Biochemist: The target is a DUF1311 domain-containing protein from Pseudomonas.

Target sequence: MKSVIAGSMLALSSQAMAGSECGQFISDVDIIECVTQESERADARLDDTFQSLLDELESQGQNNPHALEARELLIRAQNQWAAFRKTDCDAQFALDQGGSVRLPAYQFCMIDHAQQREQQLEGFID

Starting binder: RDARREQQELFREAYQAFRAAARELRRELSSPEDREEQRAALRQLLQPFMARMFRLRERFERLEER

Structural biologist: All structures and binding changes discussed here are computed predictions, unconfirmed by measurement.

Biochemist: The first round is Y15N, in the binder's first helix. What happens?

Structural biologist: The predicted effect is negative. Asparagine replaces a broad aromatic ring with a small amide, but neither design has a reliable placement on the target, so no particular contact can be blamed. The starting design remains the baseline.

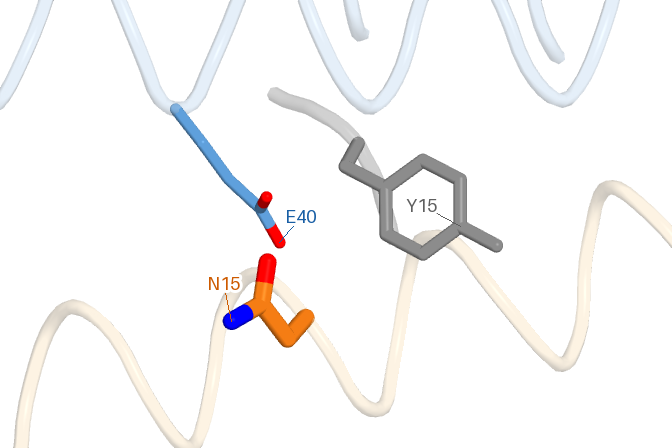
Y15N near target Glu40, with the old binder overlaid on the new pose, the old side chain gray, the new one orange and target residues blue. Dashes in these pictures mark polar contacts in a single prediction; only those that persist from model to model count as bonds in the text.

Biochemist: What about F11A, one turn earlier?

Structural biologist: It is predicted to diminish binding and is dropped. Trimming phenylalanine to a methyl group may remove useful hydrophobic surface, though both poses are uncertain.

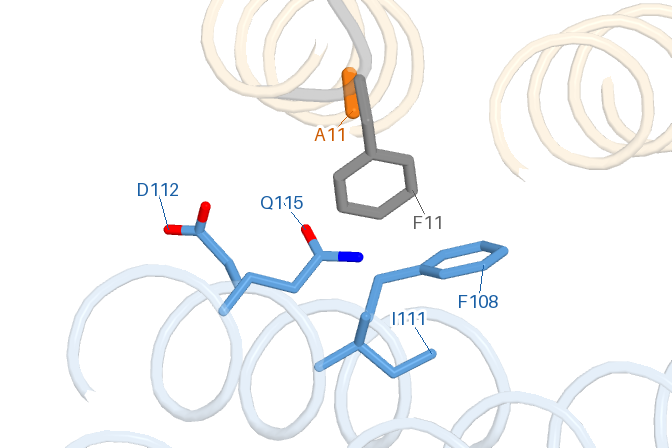
F11A with target Phe108, Ile111, Asp112 and Gln115.

Biochemist: And R5E, near the start of that helix?

Structural biologist: That gives a poorer predicted binder, so arginine stays. The mutation reverses a charge, but without a dependable pose for either design I cannot say what that charge meets.

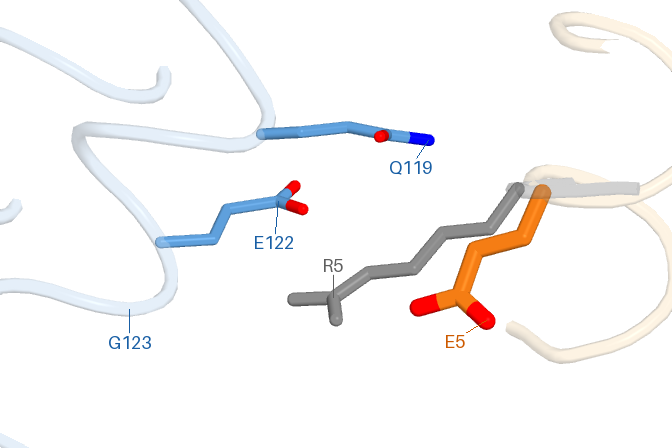
R5E with target Gln119, Glu122 and Gly123.

Biochemist: How does M50S, in the second helix, fare?

Structural biologist: Its predicted effect is negative, and methionine is retained. Serine is shorter and more polar, which could cost packing, but the docking remains unresolved.

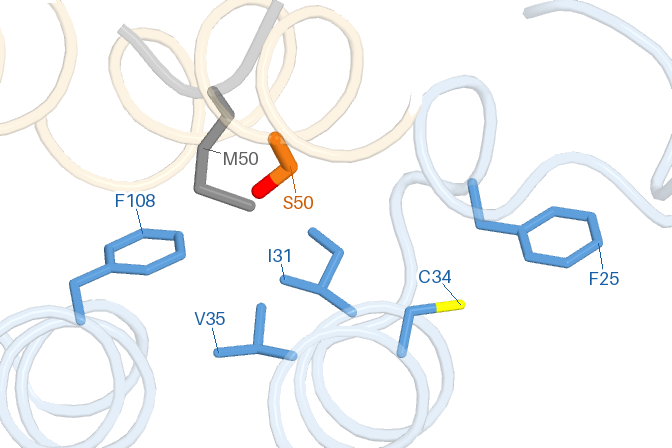
M50S with target Phe25, Ile31, Val35 and Phe108.

Biochemist: Back in the first helix, what does R12E do?

Structural biologist: This charge reversal is predicted to diminish binding, leaving the baseline as it is. Neither version docks convincingly, so contacts offer no explanation.

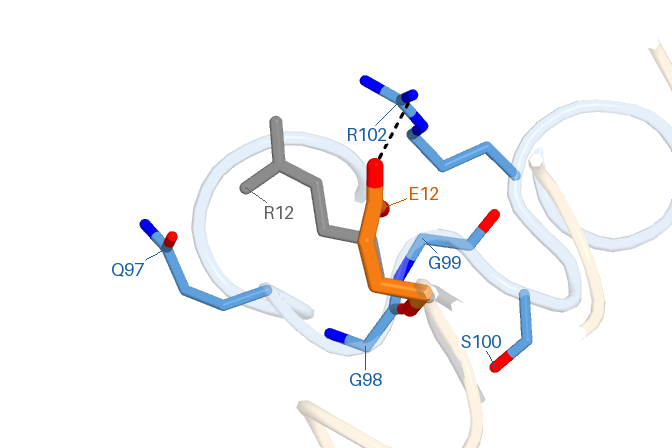
R12E with target Gln97, Ser100 and Arg102, the old binder overlaid on the new pose.

Biochemist: And R12H at the same position?

Structural biologist: It is predicted to boost binding and becomes the baseline. The binder now settles into a credible pose, with its His12 resting against target Asp112 and hydrogen bonding to it. A compact hydrogen bond donor may fit there better than long, flexible arginine, while glutamate would be repelled by the aspartate.

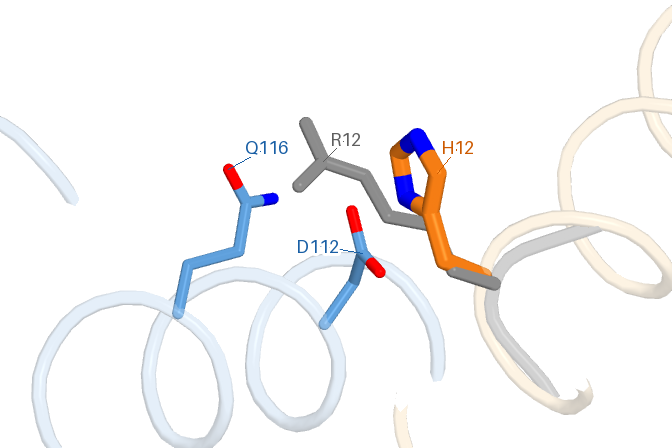
R12H with target Asp112 and Gln116.

Biochemist: With histidine in place, what comes of M53R in the second helix?

Structural biologist: The predicted effect is negative, so it is discarded. Binder Met53 has no consistent target contact in this baseline, yet with arginine the pose becomes uncertain again. The contacts do not reveal why.

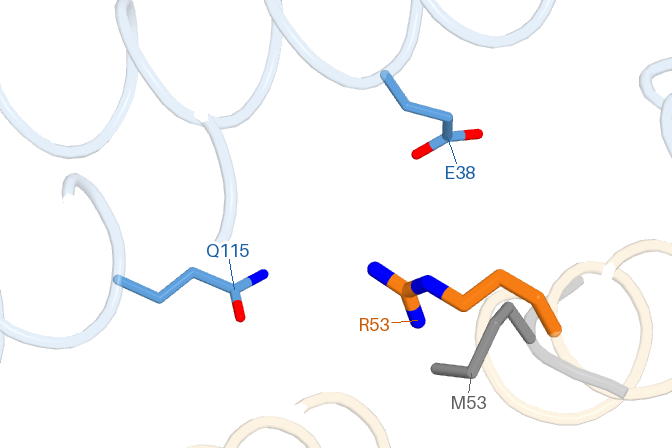
M53R with target Glu38 and Gln115, the variant overlaid on the earlier pose.

Biochemist: What does R5Q do?

Structural biologist: Predicted binding is essentially unchanged, and the baseline keeps arginine. Binder Arg5 forms a salt bridge with target Glu122, whereas glutamine only grazes target Gln119. That bridge apparently adds little, perhaps because water competes for both charges.

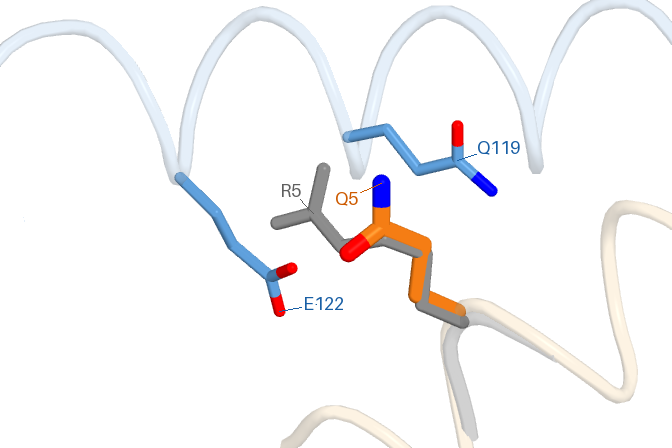
R5Q with target Gln119 and Glu122.

Biochemist: How about A22L+L42Q, in the first and second helices respectively?

Structural biologist: The pair makes a better predicted binder, and both are carried forward. Binder Ala22 has no lasting contact, but leucine reaches target Phe93 and Val101. Binder position 42 lies against target Val101 as either leucine or glutamine. Elsewhere, binder Phe18 gains packing with target Ala105, and binder Arg26 with target Leu95. Fuller coverage of this hydrophobic patch is a plausible reason, although neither mutation is tested alone.

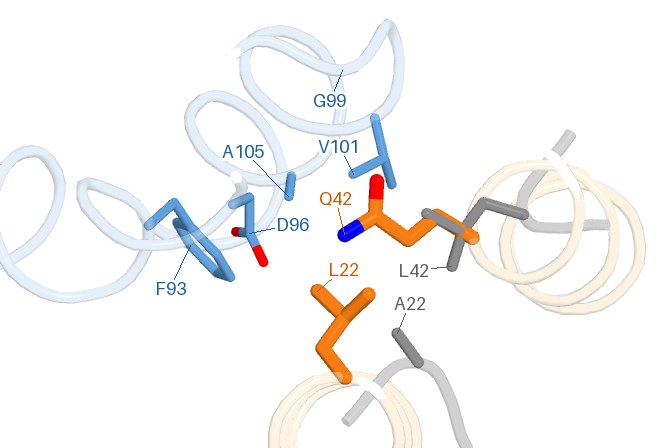
A22L+L42Q with target Phe93, Asp96, Val101 and Ala105.

Biochemist: What does M53R do on this new baseline?

Structural biologist: It is predicted to diminish binding here too, so methionine stays. Binder Met53 now nestles against target Val35, Glu38 and Phe108. Arginine trades that packing for a salt bridge with the same glutamate, and the pose shifts. The charge pair seemingly cannot repay the lost hydrophobic contact.

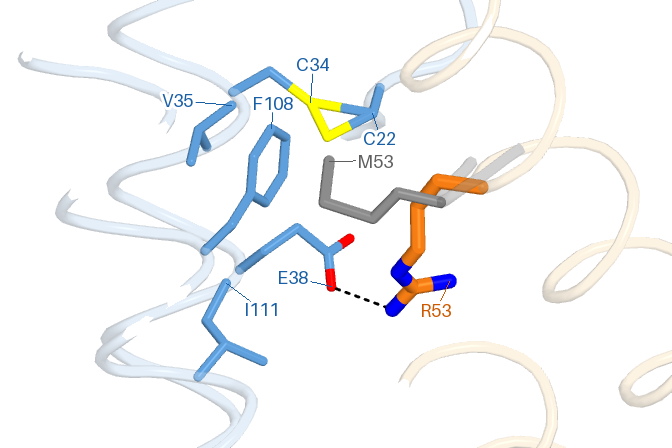
M53R with target Val35, Glu38, Phe108 and Ile111.

Biochemist: And R4K+F11L, both in the first helix?

Structural biologist: Their predicted effect is negative, and neither is kept. Lysine preserves binder Arg4's salt bridges to target Glu118 and Glu122, while losing its contact with the like-charged target Arg45. Binder Phe11 sits against target Phe108, Ile111 and Asp112, but leucine merely brushes target Gln115. Binder Arg5, Leu46 and Met53 also lose contacts with target Glu122, Phe108 and Glu38, respectively. I suspect the missing ring, which would agree with F11A, but this round cannot separate the two mutations.

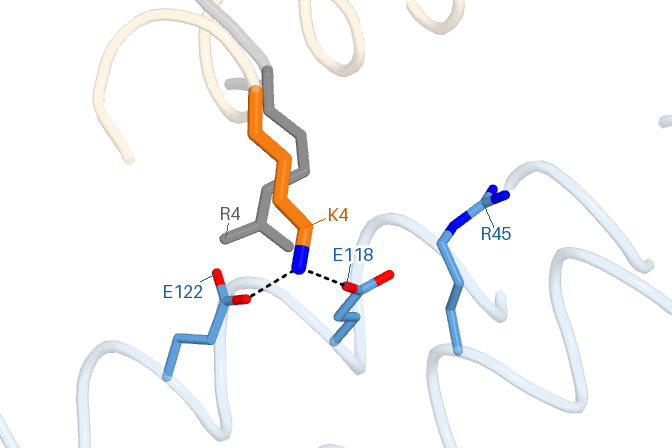
R4K with target Arg45, Glu118 and Glu122.

Biochemist: What about Q8E+F54N, in the first helix and the loop after the second?

Structural biologist: The result is a poorer predicted binder, so the baseline holds. Binder Gln8 hydrogen bonds to target Glu118 and Gln119. Glutamate keeps the latter bond but puts a negative charge beside target Glu118. Binder Phe54 covers target Gly19, Ser20 and Cys22, while asparagine contacts only the cysteine, bonding to its backbone. Repulsion, reduced packing or both could be responsible.

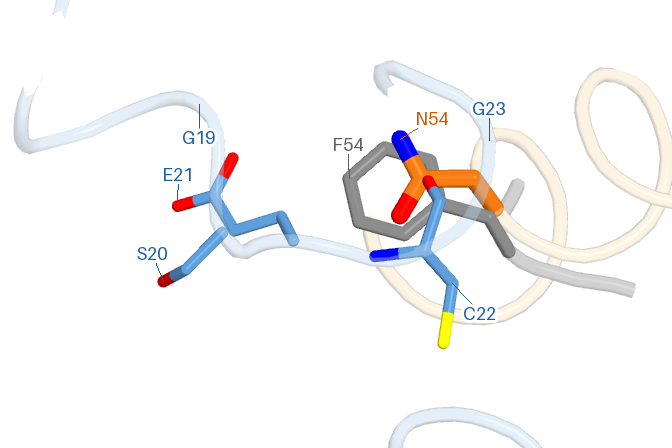
F54N with target Gly19, Ser20 and Cys22.

Biochemist: In the third helix, how does E58Q fare?

Structural biologist: The predicted effect is neutral, and it is not adopted. Binder Glu58 has no regular partner on the target, and glutamine only skims target Leu10, so this charge appears to matter little.

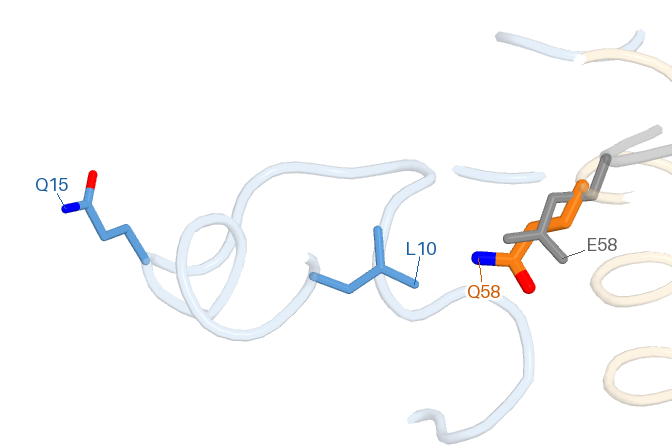
E58Q with target Leu10 and Gln15.

Biochemist: What happens with F49G, in the second helix?

Structural biologist: It is predicted to boost binding greatly and joins the baseline. Binder Phe49 leans on target Phe108, while glycine makes no stable contact. However, binder Phe54 now reaches target Phe108 and Ile111, and binder Met50 reaches target Cys22. Binder Phe18, Leu46 and Met53 give up contacts with target Val101, Ile31 and Glu38, respectively. My inference is that the bulky ring keeps its neighbours from seating well: a residue can touch the target and still obstruct a better arrangement.

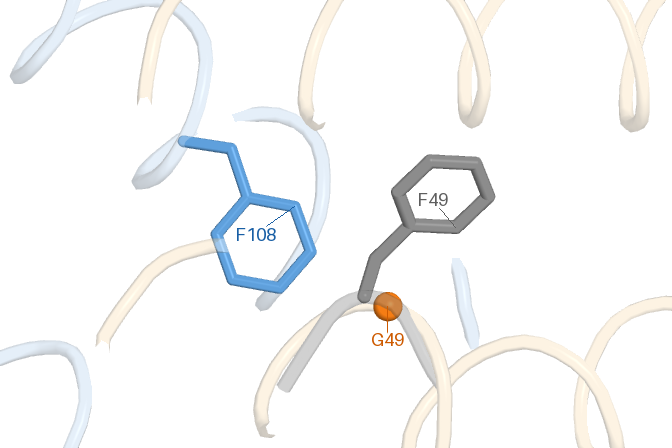
F49G with target Phe108.

Biochemist: And R19Y, in the first helix?

Structural biologist: The predicted effect is positive, so tyrosine is carried forward. Binder Arg19 hydrogen bonds to target Gln92 and touches target Phe93. Tyrosine gives up that bond and lies against both residues, while binder Gln47 gains a hydrogen bond to the backbone of target Ile26. A flat ring may suit this partly aromatic surface better than a flexible, charged chain.

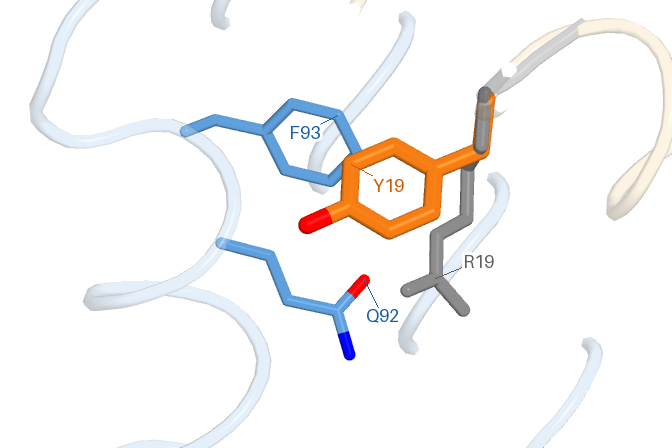
R19Y with target Gln92 and Phe93.

Biochemist: What does R5Q+F54H do?

Structural biologist: It yields a far poorer predicted binder and is rejected. In the baseline, binder Arg5 pairs with target Glu122, and binder Phe54 fits among target Cys22, Glu38, Phe108 and Ile111. The variant cannot be placed reliably. Smaller, more polar histidine may suit that largely hydrophobic site badly, but two residues change at once.

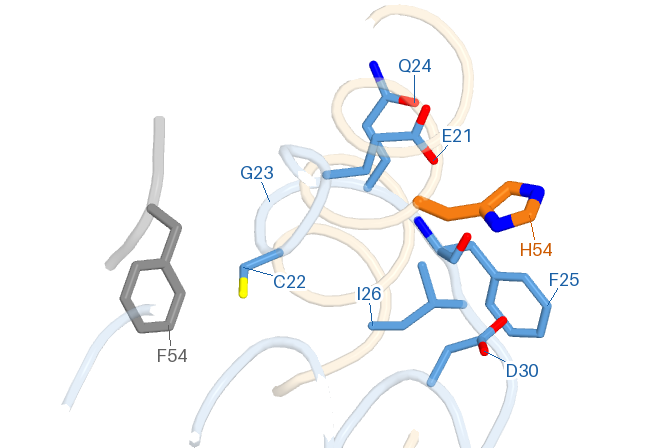
F54H with target Cys22, Phe25 and Ile26, the variant overlaid on the earlier pose.

Biochemist: And R5Q alone on this baseline?

Structural biologist: Predicted binding stays about level, and arginine remains. The salt bridge to target Glu122 again gives way to a faint touch on target Gln119, and binder Gln47 loses its bond to target Ile26. Since this is tolerated, F54H is the likely cause of the previous round's large drop.

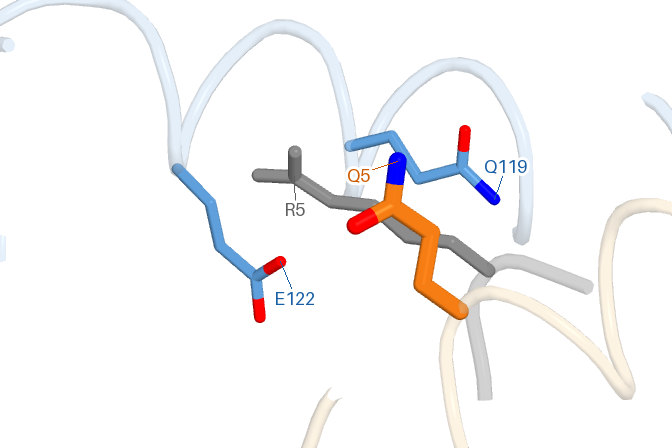
R5Q with target Gln119 and Glu122.

Biochemist: How does R57Q, in the third helix, turn out?

Structural biologist: The predicted effect is strongly negative, so it is dropped. Binder Arg57 has no persistent target contact, whereas glutamine touches target Glu38 and hydrogen bonds to target Gln115. Binder Gln8, His12 and Leu22 gain contacts too. Meanwhile, binder Arg4, Arg5 and Phe18 lose theirs with target Arg45, Glu122 and Phe108, respectively. These exchanges do not readily explain so large a loss. Arginine might support the binder's fold or complement the acidic target from a distance.

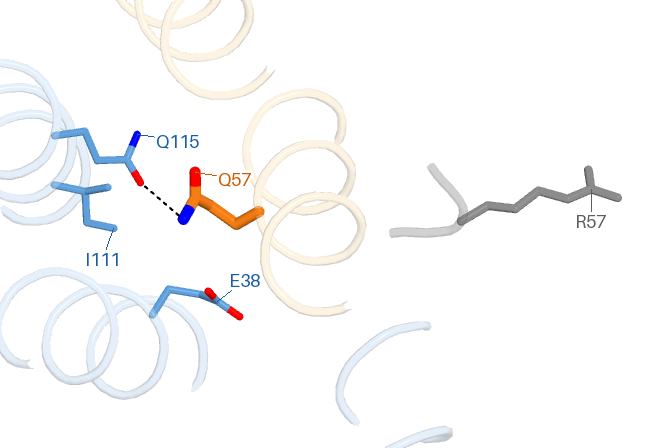
R57Q with target Glu38, Ile111 and Gln115, the old binder overlaid on the new pose.

Biochemist: What about M53R+R57Q?

Structural biologist: Together they are predicted to diminish binding sharply, and the baseline stands. Before the change, binder Met53 contacts target Phe108 and binder Arg57 has no steady partner. Afterward there is no trustworthy pose. Each mutation is unfavorable alone, and moving the positive charge from one position to the other brings no rescue.

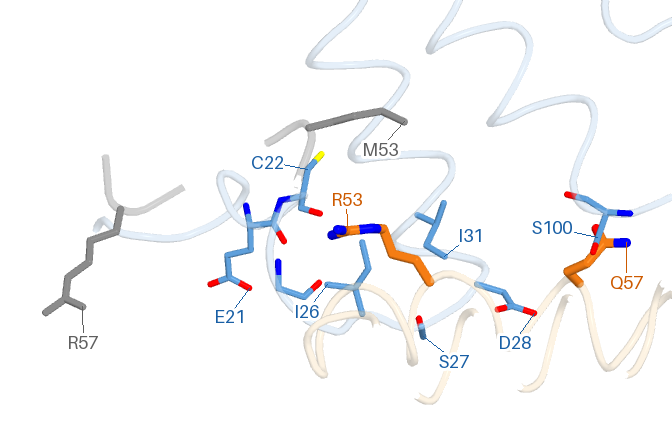
M53R+R57Q with target Cys22, Ile26, Asp28 and Ile31, the variant overlaid on the earlier pose.

Biochemist: Which design is best overall?

Structural biologist: The one carrying R12H+R19Y+A22L+L42Q+F49G. It is a far better predicted binder than the start, with a confidently modelled interface.

Final binder: RDARREQQELFHEAYQAFYAALRELRRELSSPEDREEQRAAQRQLLQPGMARMFRLRERFERLEER

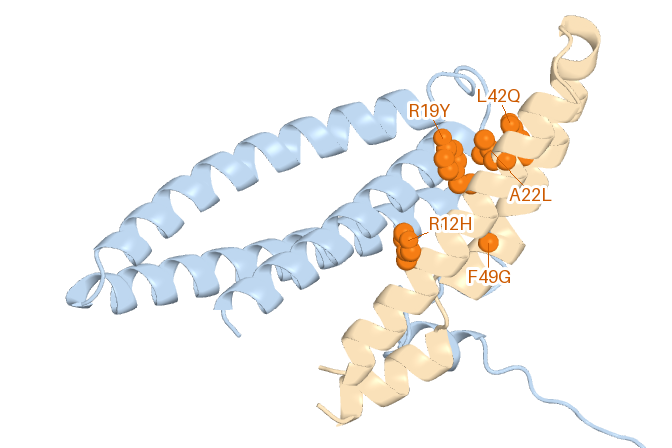
The whole final complex, with the target pale blue, the binder pale orange and side chains that differ from the start as orange spheres.

Biochemist: So what does this target want from a binder?

Structural biologist: The predictions favor a hydrophobic centre with polar partners around it. On the binder's first helix, aromatic Phe11, Tyr15 and Phe18 cover the surface around target Phe108 and Ile111. A ring at binder position 19 and leucine at 22 extend that cover over target Phe93 and Val101. Binder Leu46, Met50, Met53 and Phe54 also gather around target Phe108, and the design does best with glycine leaving room at position 49.

The polar positions favor hydrogen bond donors facing acidic residues: binder His12 with target Asp112, binder Gln8 with target Glu118, and binder Gln42 with target Asp96. Binder Arg26 and Arg43 form modelled salt bridges to target Asp96 and Asp28, respectively, though no mutation tests them.

In the binder, the predictions argue against shrinking the rings at 11 and 15, putting polar or charged residues at 50, 53 or probably 54, and restoring phenylalanine at 49. They also disfavor glutamate at 5, 12 and possibly 8. Glutamine is tolerated at 5 and 58, but position 57 favors keeping arginine, even without a steady contact to the target.